Researcher: The target is a DUF411 domain-containing protein from Gammaproteobacteria: MSTPIRTLAALALTTALAFHPALAEQLDRLVVHKSPTCGCCGKWIDHMEANGFAVTPIDVADLGRIKREHDIWPAYRSCHTAVGEQTGYIFEGHVPARIVARFLADPPADAKGLSVPAMPVGSPGMEVGDKFMPYEVLLLQKDGGSRVYARIDSPDDQY

The starting binder is a nanobody: EVQLVESGGGVVQPGGSLRLSCAASGFTLRYYEMYWYRQAAGIERELIASIFLSGSTYYVKSVKGRFTISRDNSENTMYLQMNSLRAEDTGLYYCATTFFDEELGGMIDHWGQGTLVTVSS

Here is the predicted structure of the unmutated complex.
């Protein structure tokens, strides 16, 4: 008798707080620049929100200007550009939420952000049935170059 | 104007080899991810090989170890070396890329016209 199972539930609740939506407000708010008609951008926003990020979408007429202002070289570009409101970090394209969170937890000193160039089929927001196109997540460097941050070879690598 | 032009397809016996070329114009190929797709009769186009900005490559299982993607920056050309060809490799082969087009203001897919590979005895 009588250490109630409720004590274990309290510990489980403490663990659950690591994933609670209130902890998501400690994550940088993402300002997402996109065209008004970008459906995959909207789906990526849904993915980020489902994983605890706050998002402010902004429809822009000249998305290319946003990318030039942030010195995102043509090779790294995708359909949307997210900017951390507090940190200024750039998240270009369909970067998995888990990878964004990992980056924000320990950003490399030379980094200005991450990019998934283009729109790989099967990346978050680009799902088409069971199709999957492997891709790399690039670390964008402050000097304008890049290096590989993560390699995504299957859908499971995104989580 | 962005163009991709495949060449090098043909008829080959099982176990033979072919080298496909993808000549790019209107952009500098080395700065973009590039892809080879294959389309067999009655089947959707399938990705078979990728070459990333890093120089790393990816191959689907059915071609891994037999096909090699590469590029020659001085010729602005991508290649697919196909060895140990099999009947199931028969199909139309496309090179492709996608990137943000400043003039159109969005992501644009670019495809070649395709080059036919027939593997038959």
């Amino acid at each position: 008798m009588s250490t109630p199972i409720r004590t274990l539930a309290a510990l489980a609740l403490t663990t659950a707080l690591a994933f609670h939506p209130a902890l998501a407000e400690q994550l940088d708010r993402l300002v997402v620049h996109k065209s008004p008609t970008c459906g995959c951008c909207g789906k990526w926003i849904d993915h980020m929100e489902a994983n605890g990020f706050a998002v402010t979408p902004i429809d822009v007429a000249d998305l290319g200007r946003i990318k030039r202002e942030h010195d995102i070289w043509p090779a790294y570009r995708s359909c949307h550009t997210a900017v951390g409101e507090q940190t200024g970090y750039i998240f270009e394209g369909h970067v998995p939420a888990r990878i964004v969170a990992r980056f924000l937890a320990d950003p490399p000193a030379d980094a200005k952000g991450l990019s998934v160039p283009a729109m790989p089929v099967g990346s978050p927001g680009m799902e088409v049935g069971d199709k999957f196109m492997p891709y790399e997540v690039l670390l964008l460097q402050k000097d304008g170059g890049s290096r590989v941050y993560a390699r995504i070879d299957s859908p499971d690598d995104q989580y | 104007e962005v163009q991709l032009v495949e060449s090098g397809g043909g008829v080959v016996q099982p176990g033979g080899s072919l080298r496909l070329s993808c000549a790019a114009s209107g952009f500098t190929l080395r700065y973009y991810e590039m892809y080879w797709y294959r389309q067999a009769a009655g089947i959707e186009r399938e990705l078979i090989a990728s070459i990333f900005l890093s120089g790393s490559t990816y191959y689907v299982k059915s071609v891994k170890g037999r096909f090699t993607i590469s590029r020659d920056n001085s010729e602005n050309t991508m290649y697919l070396q196909m060895n140990s060809l099999r009947a199931e490799d028969t199909g139309l082969y496309y090179c492709a890329t996608t990137f943000f087009d400043e003039e159109l203001g969005g992501m644009i897919d670019h495809w070649g016209q395709g080059t036919l590979v027939t593997v038959s005895s």

With each chain numbered sequentially, where do they meet?

Modeller: The binder's CDR3 lies against target Leu63, Gly64, Lys67, Arg68, Arg77 to Cys79, Ala118 and Met119. CDR1 and CDR2 cover target Pro74 to Tyr76, while CDR2 and the framework meet target Lys131, Met133 to Glu136, and Arg151. Structures and outcomes alike are computed predictions, with no binding measured. Each design is compared with the parent, the best so far.

Researcher: Would Thr98→Ile be preferred over the parent?

Modeller: No, neither is predicted to bind better. Both CDR3 side chains rest on target Ala118, and binder Met107 adds contact with target Arg77 without evident benefit.

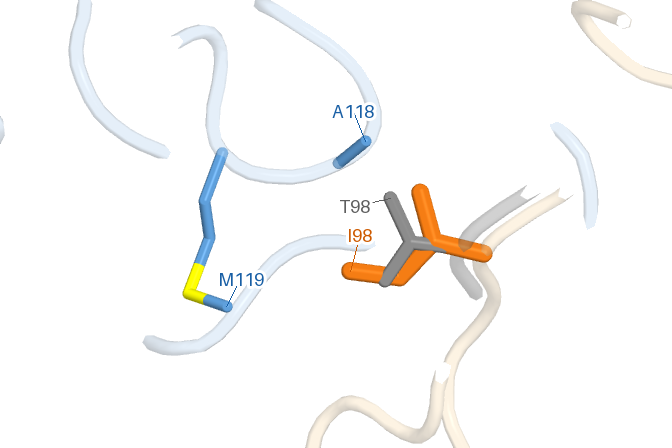
Thr98→Ile beside target Ala118 and Met119, with the old side chain gray, the new orange and target residues blue. Each close-up shows one of several predicted models, with close polar atoms joined by dashes; the description keeps to bonds found in a majority of the models.

Researcher: What does Met107→Glu do to the strength of the complex?

Modeller: It greatly weakens predicted binding. This CDR3 methionine nestles against target Ser78, Cys79, Ala118 and Met119, whereas the mutant cannot be placed reliably. That largely nonpolar patch probably disfavors a charge.

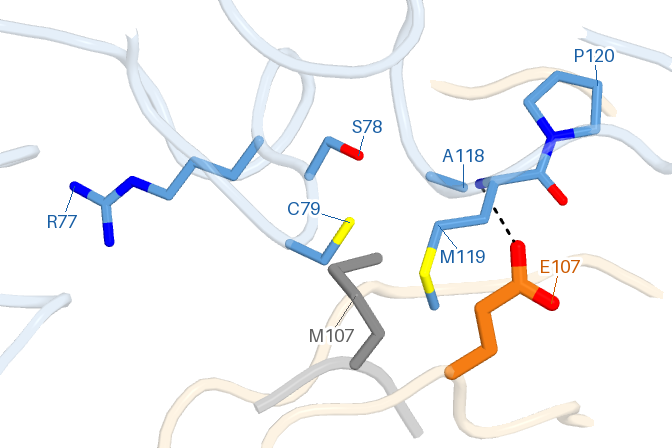
Met107→Glu among target Ser78, Cys79, Ala118 and Met119.

Researcher: What is the net effect of Tyr58→Pro?

Modeller: None is predicted. The CDR2 tyrosine leans on target Pro134; proline keeps that contact and also touches target Met133, so the aromatic ring seems dispensable.

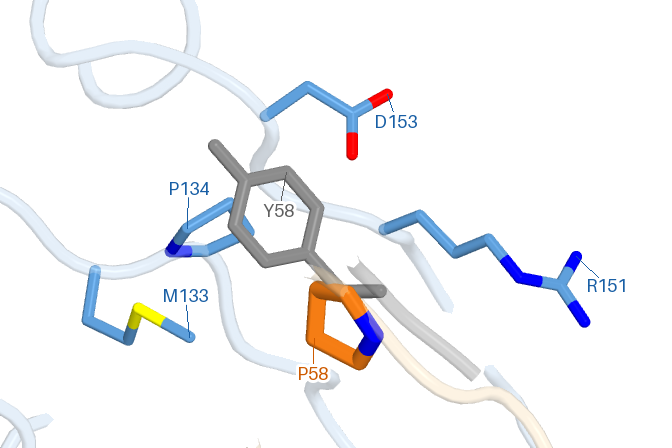
Tyr58→Pro beside target Met133 and Pro134.

Researcher: Would Ser54→Tyr engage the target better?

Modeller: No, modelled binding is similar. This CDR2 position trades its hydrogen bond to target Glu136 for hydrogen bonding and packing with target Ser146, while binder Leu53 leaves target Ala75. The changes may cancel.

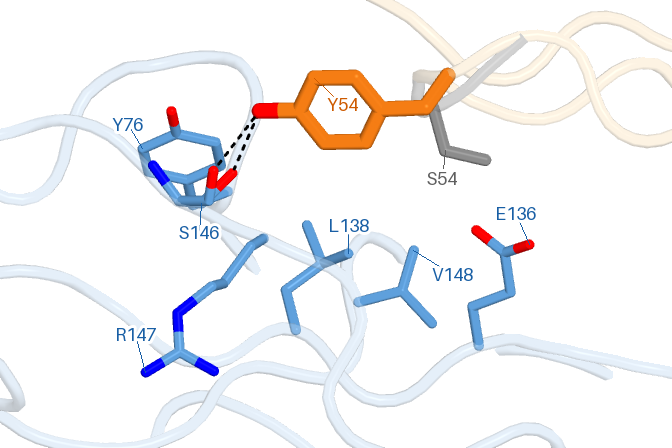
Ser54→Tyr near target Glu136 and Ser146.

Researcher: What does Tyr58→Met/Glu102→Gln/Met107→Thr do to the complex?

Modeller: It weakens it sharply in the prediction, leaving no trustworthy pose. The mutations remove the ring on target Pro134, the CDR3 charge that pairs with target Arg68 and Arg77, and the methionine beside target Met119. The loss cannot be assigned to any one.

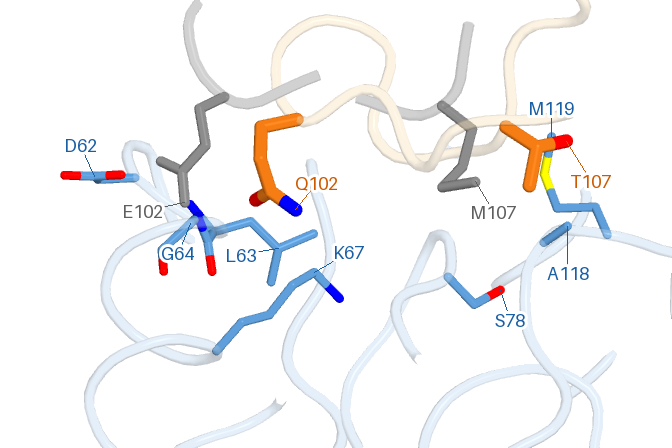
Met107→Thr and Glu102→Gln, laid onto the parent's pose, near target Gly64, Lys67 and Met119.

Researcher: What is the net effect of Phe52→Leu/Thr57→Asp/Thr98→Tyr?

Modeller: No net change is predicted. In CDR2, Leu52 keeps target Tyr135 and Glu136 but loses Pro134, and Asp57 gives up the backbone hydrogen bond to target Arg151. Binder Tyr98 only grazes target Ala118. The contacts don't explain why these losses cost so little.

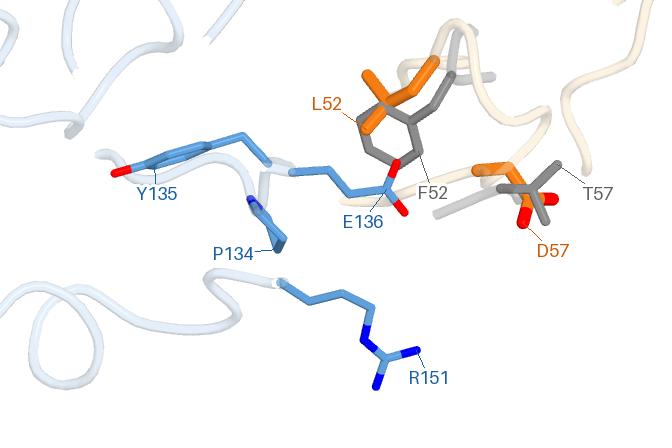
Phe52→Leu and Thr57→Asp near target Pro134, Tyr135, Glu136 and Arg151.

Researcher: Would Tyr32→Thr be preferred?

Modeller: No, predicted binding is about equal. The CDR1 ring covers target Pro74 and Ala75, while threonine makes no lasting contact, suggesting this packing contributes little.

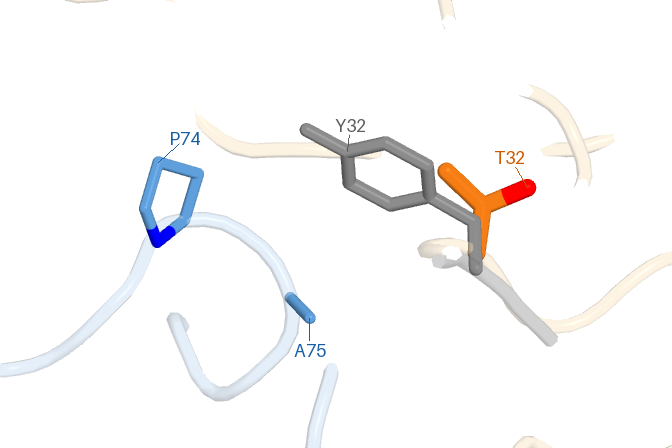
Tyr32→Thr beside target Pro74 and Ala75.

Researcher: What does Tyr58→Trp do to binding strength?

Modeller: Nothing notable in the model. The larger ring still sits on target Pro134 without finding another partner, and binder Leu53 loses target Ala75.

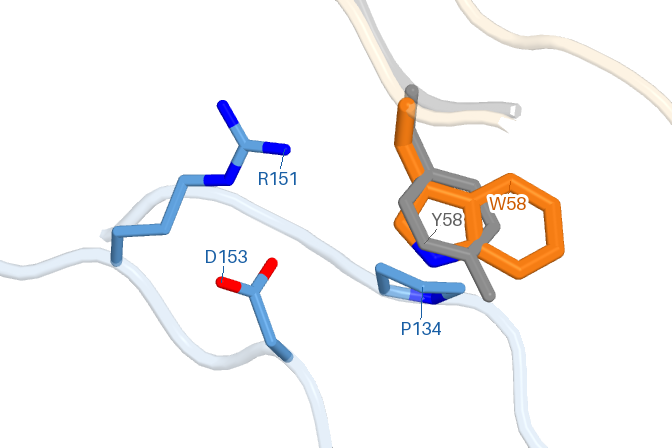
Tyr58→Trp near target Pro134, Arg151 and Asp153.

Researcher: What is the net effect of Leu53→Arg?

Modeller: None is expected. The CDR2 leucine touches target Ala75 and Tyr76. Arginine retains only Tyr76, and its charge forms no salt bridge.

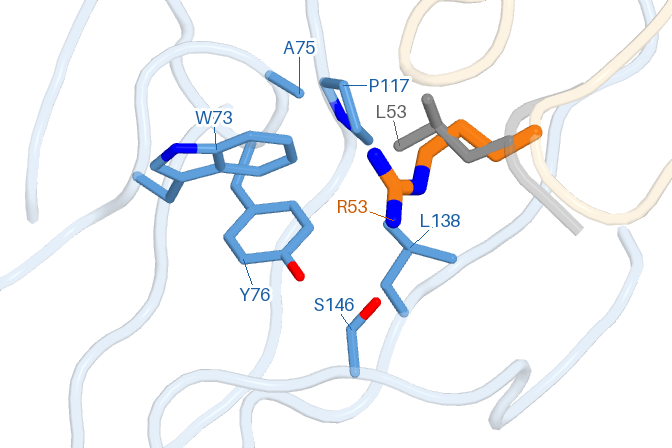
Leu53→Arg beside target Ala75 and Tyr76.

Researcher: Would Phe52→Ile/Ser56→Asp/Phe100→Leu be preferred?

Modeller: No, the parent is predicted to bind far better, and the mutant's placement is uncertain. In the parent, Phe52 lies along target Pro134 to Glu136, Ser56 brushes target Glu136 and Arg151, and CDR3's Phe100 fits against target Leu63, Gly64, Lys67 and Arg77. Losing the rings or adding an acid near target Glu136 could hurt, but these effects aren't separated.

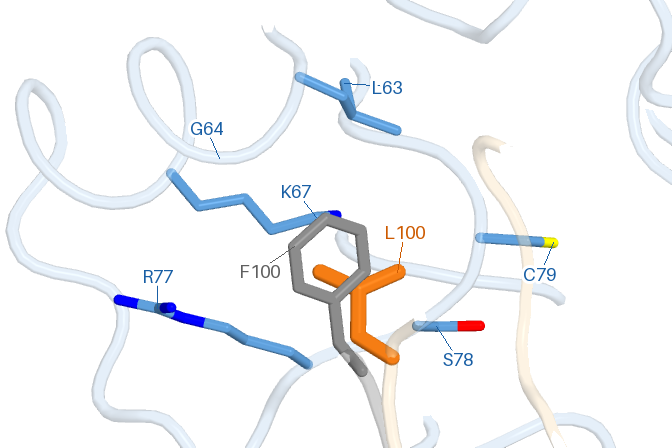
Phe100→Leu, laid onto the parent's pose, among target Leu63, Gly64, Lys67 and Arg77.

Researcher: What does Met107→Gln do to the complex?

Modeller: It weakens predicted binding. Glutamine touches target Met119 and hydrogen-bonds to its backbone, but abandons target Ser78, Cys79 and Ala118. Binder Phe100 picks up Ser78 and Cys79, yet framework Glu44 loses its salt bridge to target Lys131, and binder Leu53 and Thr98 lose target Ala75 and Ala118, respectively. A polar amide apparently cannot replace methionine's packing.

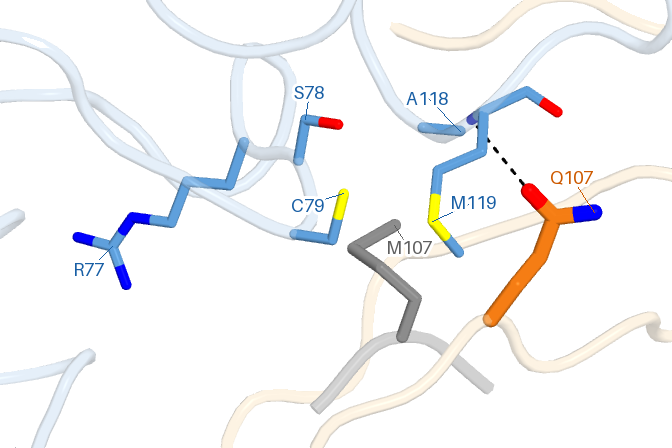
Met107→Gln among target Ser78, Cys79, Ala118 and Met119.

Researcher: What is the net effect of Gly105→Asn?

Modeller: A predicted gain in binding, making this design the parent. The CDR3 glycine has no stable contact, whereas asparagine hydrogen-bonds to the backbone of target Val60, Ala61 and Leu63. Binder Glu102 also settles against target Gly64. The amide plausibly fastens CDR3 to this stretch of backbone.

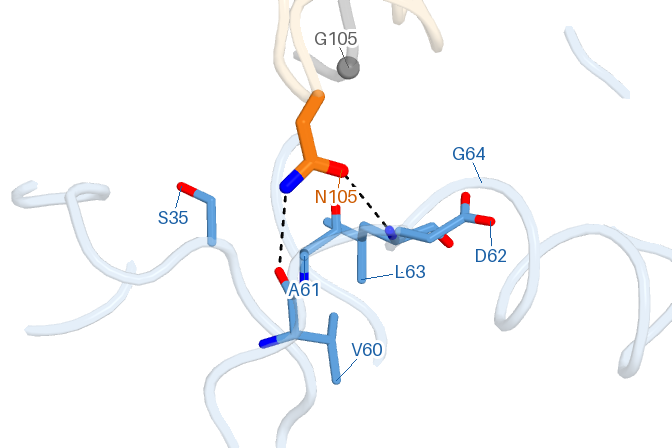
Gly105→Asn near target Val60, Ala61 and Leu63.

Researcher: Would Asn105→Asp be preferred over this parent?

Modeller: No, their computed binding is similar, so asparagine stays. Aspartate hydrogen-bonds to the backbone of target Leu63 and Gly64 and touches target Asp62 and Leu63. That may offset both the repulsion from Asp62 and binder Glu102's lost contact with target Gly64.

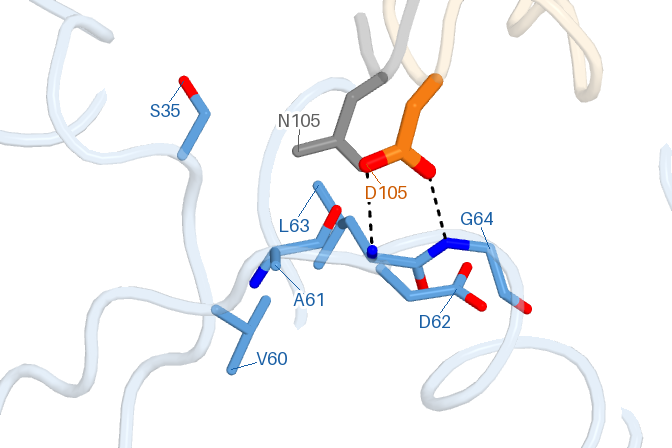
Asn105→Asp near target Asp62, Leu63 and Gly64.

Researcher: What does Asn105→Leu do to binding strength?

Modeller: It lowers it in the model. Leucine rests on target Asp62, but the backbone hydrogen bonds disappear, as does binder Glu102's contact with target Gly64. Alongside glycine and aspartate, this suggests the position rewards hydrogen bonding over bulk.

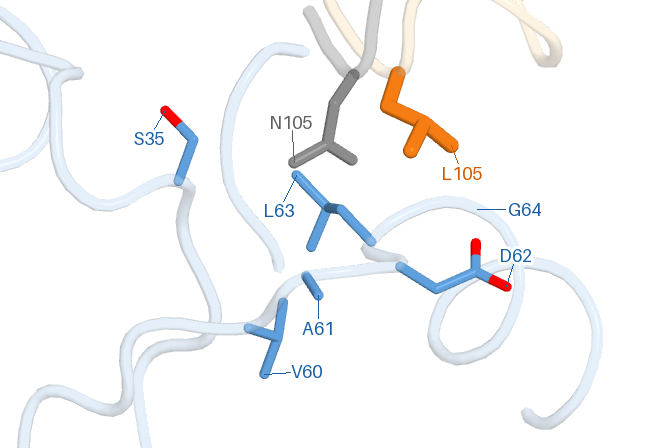
Asn105→Leu near target Val60, Ala61, Asp62 and Leu63.

Researcher: What is the net effect of Met107→Glu in this parent?

Modeller: A large predicted loss. Methionine spans target Arg77 to Cys79, Ala118 and Met119; glutamate keeps only Met119, hydrogen-bonding to its backbone. Binder Tyr32, Glu44 and Thr98 lose target Pro74, Lys131 and Ala118, respectively. Binder Ser56 gains a hydrogen bond to target Arg151, and binder Phe100 reaches target Ser78 and Cys79, but these apparently cannot pay for the misplaced charge and lost packing.

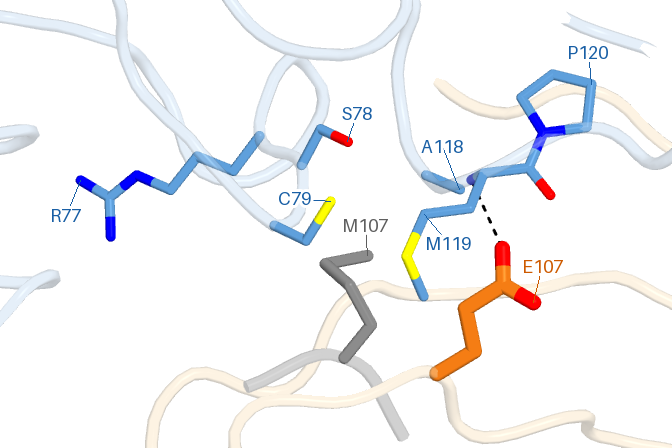
Met107→Glu among target Arg77, Ser78, Cys79, Ala118 and Met119.

Researcher: Would Ser56→Trp/Phe99→Ile/Ile108→Val be preferred?

Modeller: Yes, it is predicted to bind better and becomes the parent. Where the CDR2 serine only skims target Glu136 and Arg151, tryptophan spreads across target Pro134, Tyr135, Glu136, Arg151 and Asp153, although binder Thr57 loses its backbone hydrogen bond to Arg151. CDR3 positions 99 and 108 make no sustained target contact before or after. The broad ring may help, but so might changes in loop shape, and no design separates them.

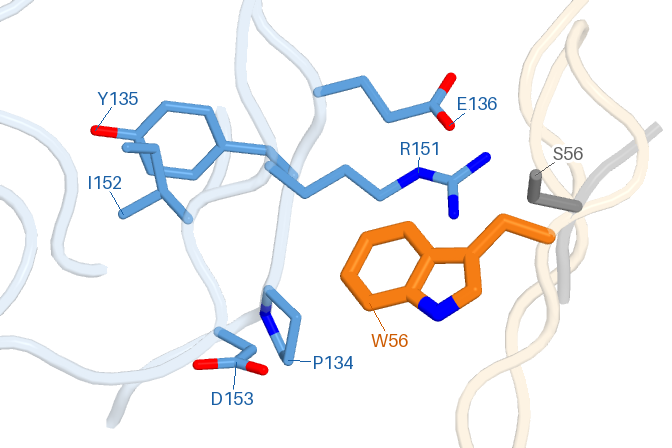
Ser56→Trp near target Pro134, Tyr135, Glu136, Arg151 and Asp153.

Researcher: What does Leu53→Ile do to the complex?

Modeller: It strengthens predicted binding and is kept. In this parent, leucine touches only target Tyr76; isoleucine also reaches target Ala75, Pro117 and Leu138, while binder Trp56 loses target Pro134. Branching nearer the backbone seems to fit this nonpolar patch better.

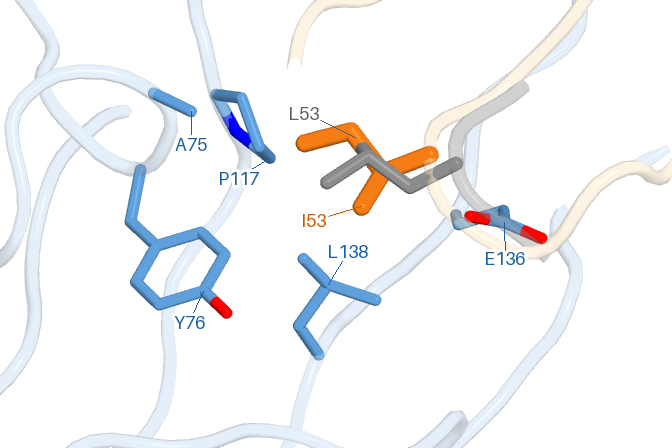
Leu53→Ile among target Ala75, Tyr76, Pro117 and Leu138.

Researcher: Which design is best overall?

Modeller: Leu53→Ile/Ser56→Trp/Phe99→Ile/Gly105→Asn/Ile108→Val, predicted to bind far better than the start: EVQLVESGGGVVQPGGSLRLSCAASGFTLRYYEMYWYRQAAGIERELIASIFISGWTYYVKSVKGRFTISRDNSENTMYLQMNSLRAEDTGLYYCATTIFDEELNGMVDHWGQGTLVTVSS

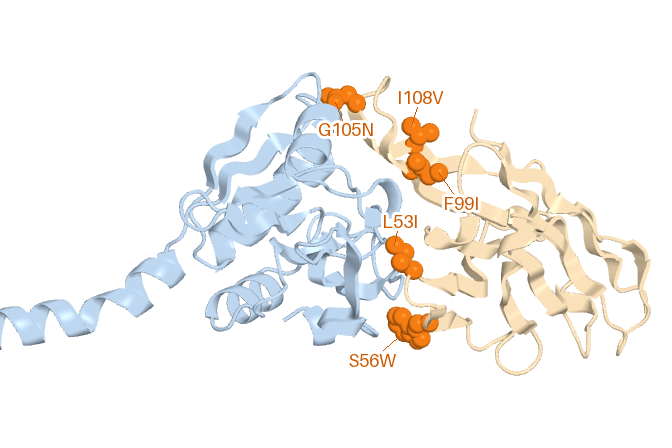
The whole final complex, with the target pale blue, the binder pale orange and side chains that differ from the start as orange spheres.

Researcher: What does this target want from a binder?

Modeller: In CDR3, the predictions favor Met107's flexible, nonpolar chain against target Cys79, Ala118 and Met119, and asparagine or aspartate at 105 to hydrogen-bond with the backbone around target Leu63. In CDR2, they favor branched, nonpolar Ile53 by target Tyr76, Pro117 and Leu138. The binder's aromatic Trp56 and Phe100 and acidic Glu102 look worth keeping, though their support comes only from combined mutations.

Binder positions 32, 54, 58 and 98 tolerate the replacements tried, without predicted gain. The predictions argue against glutamate or glutamine at binder position 107, and against a side chain at 105 that cannot hydrogen-bond.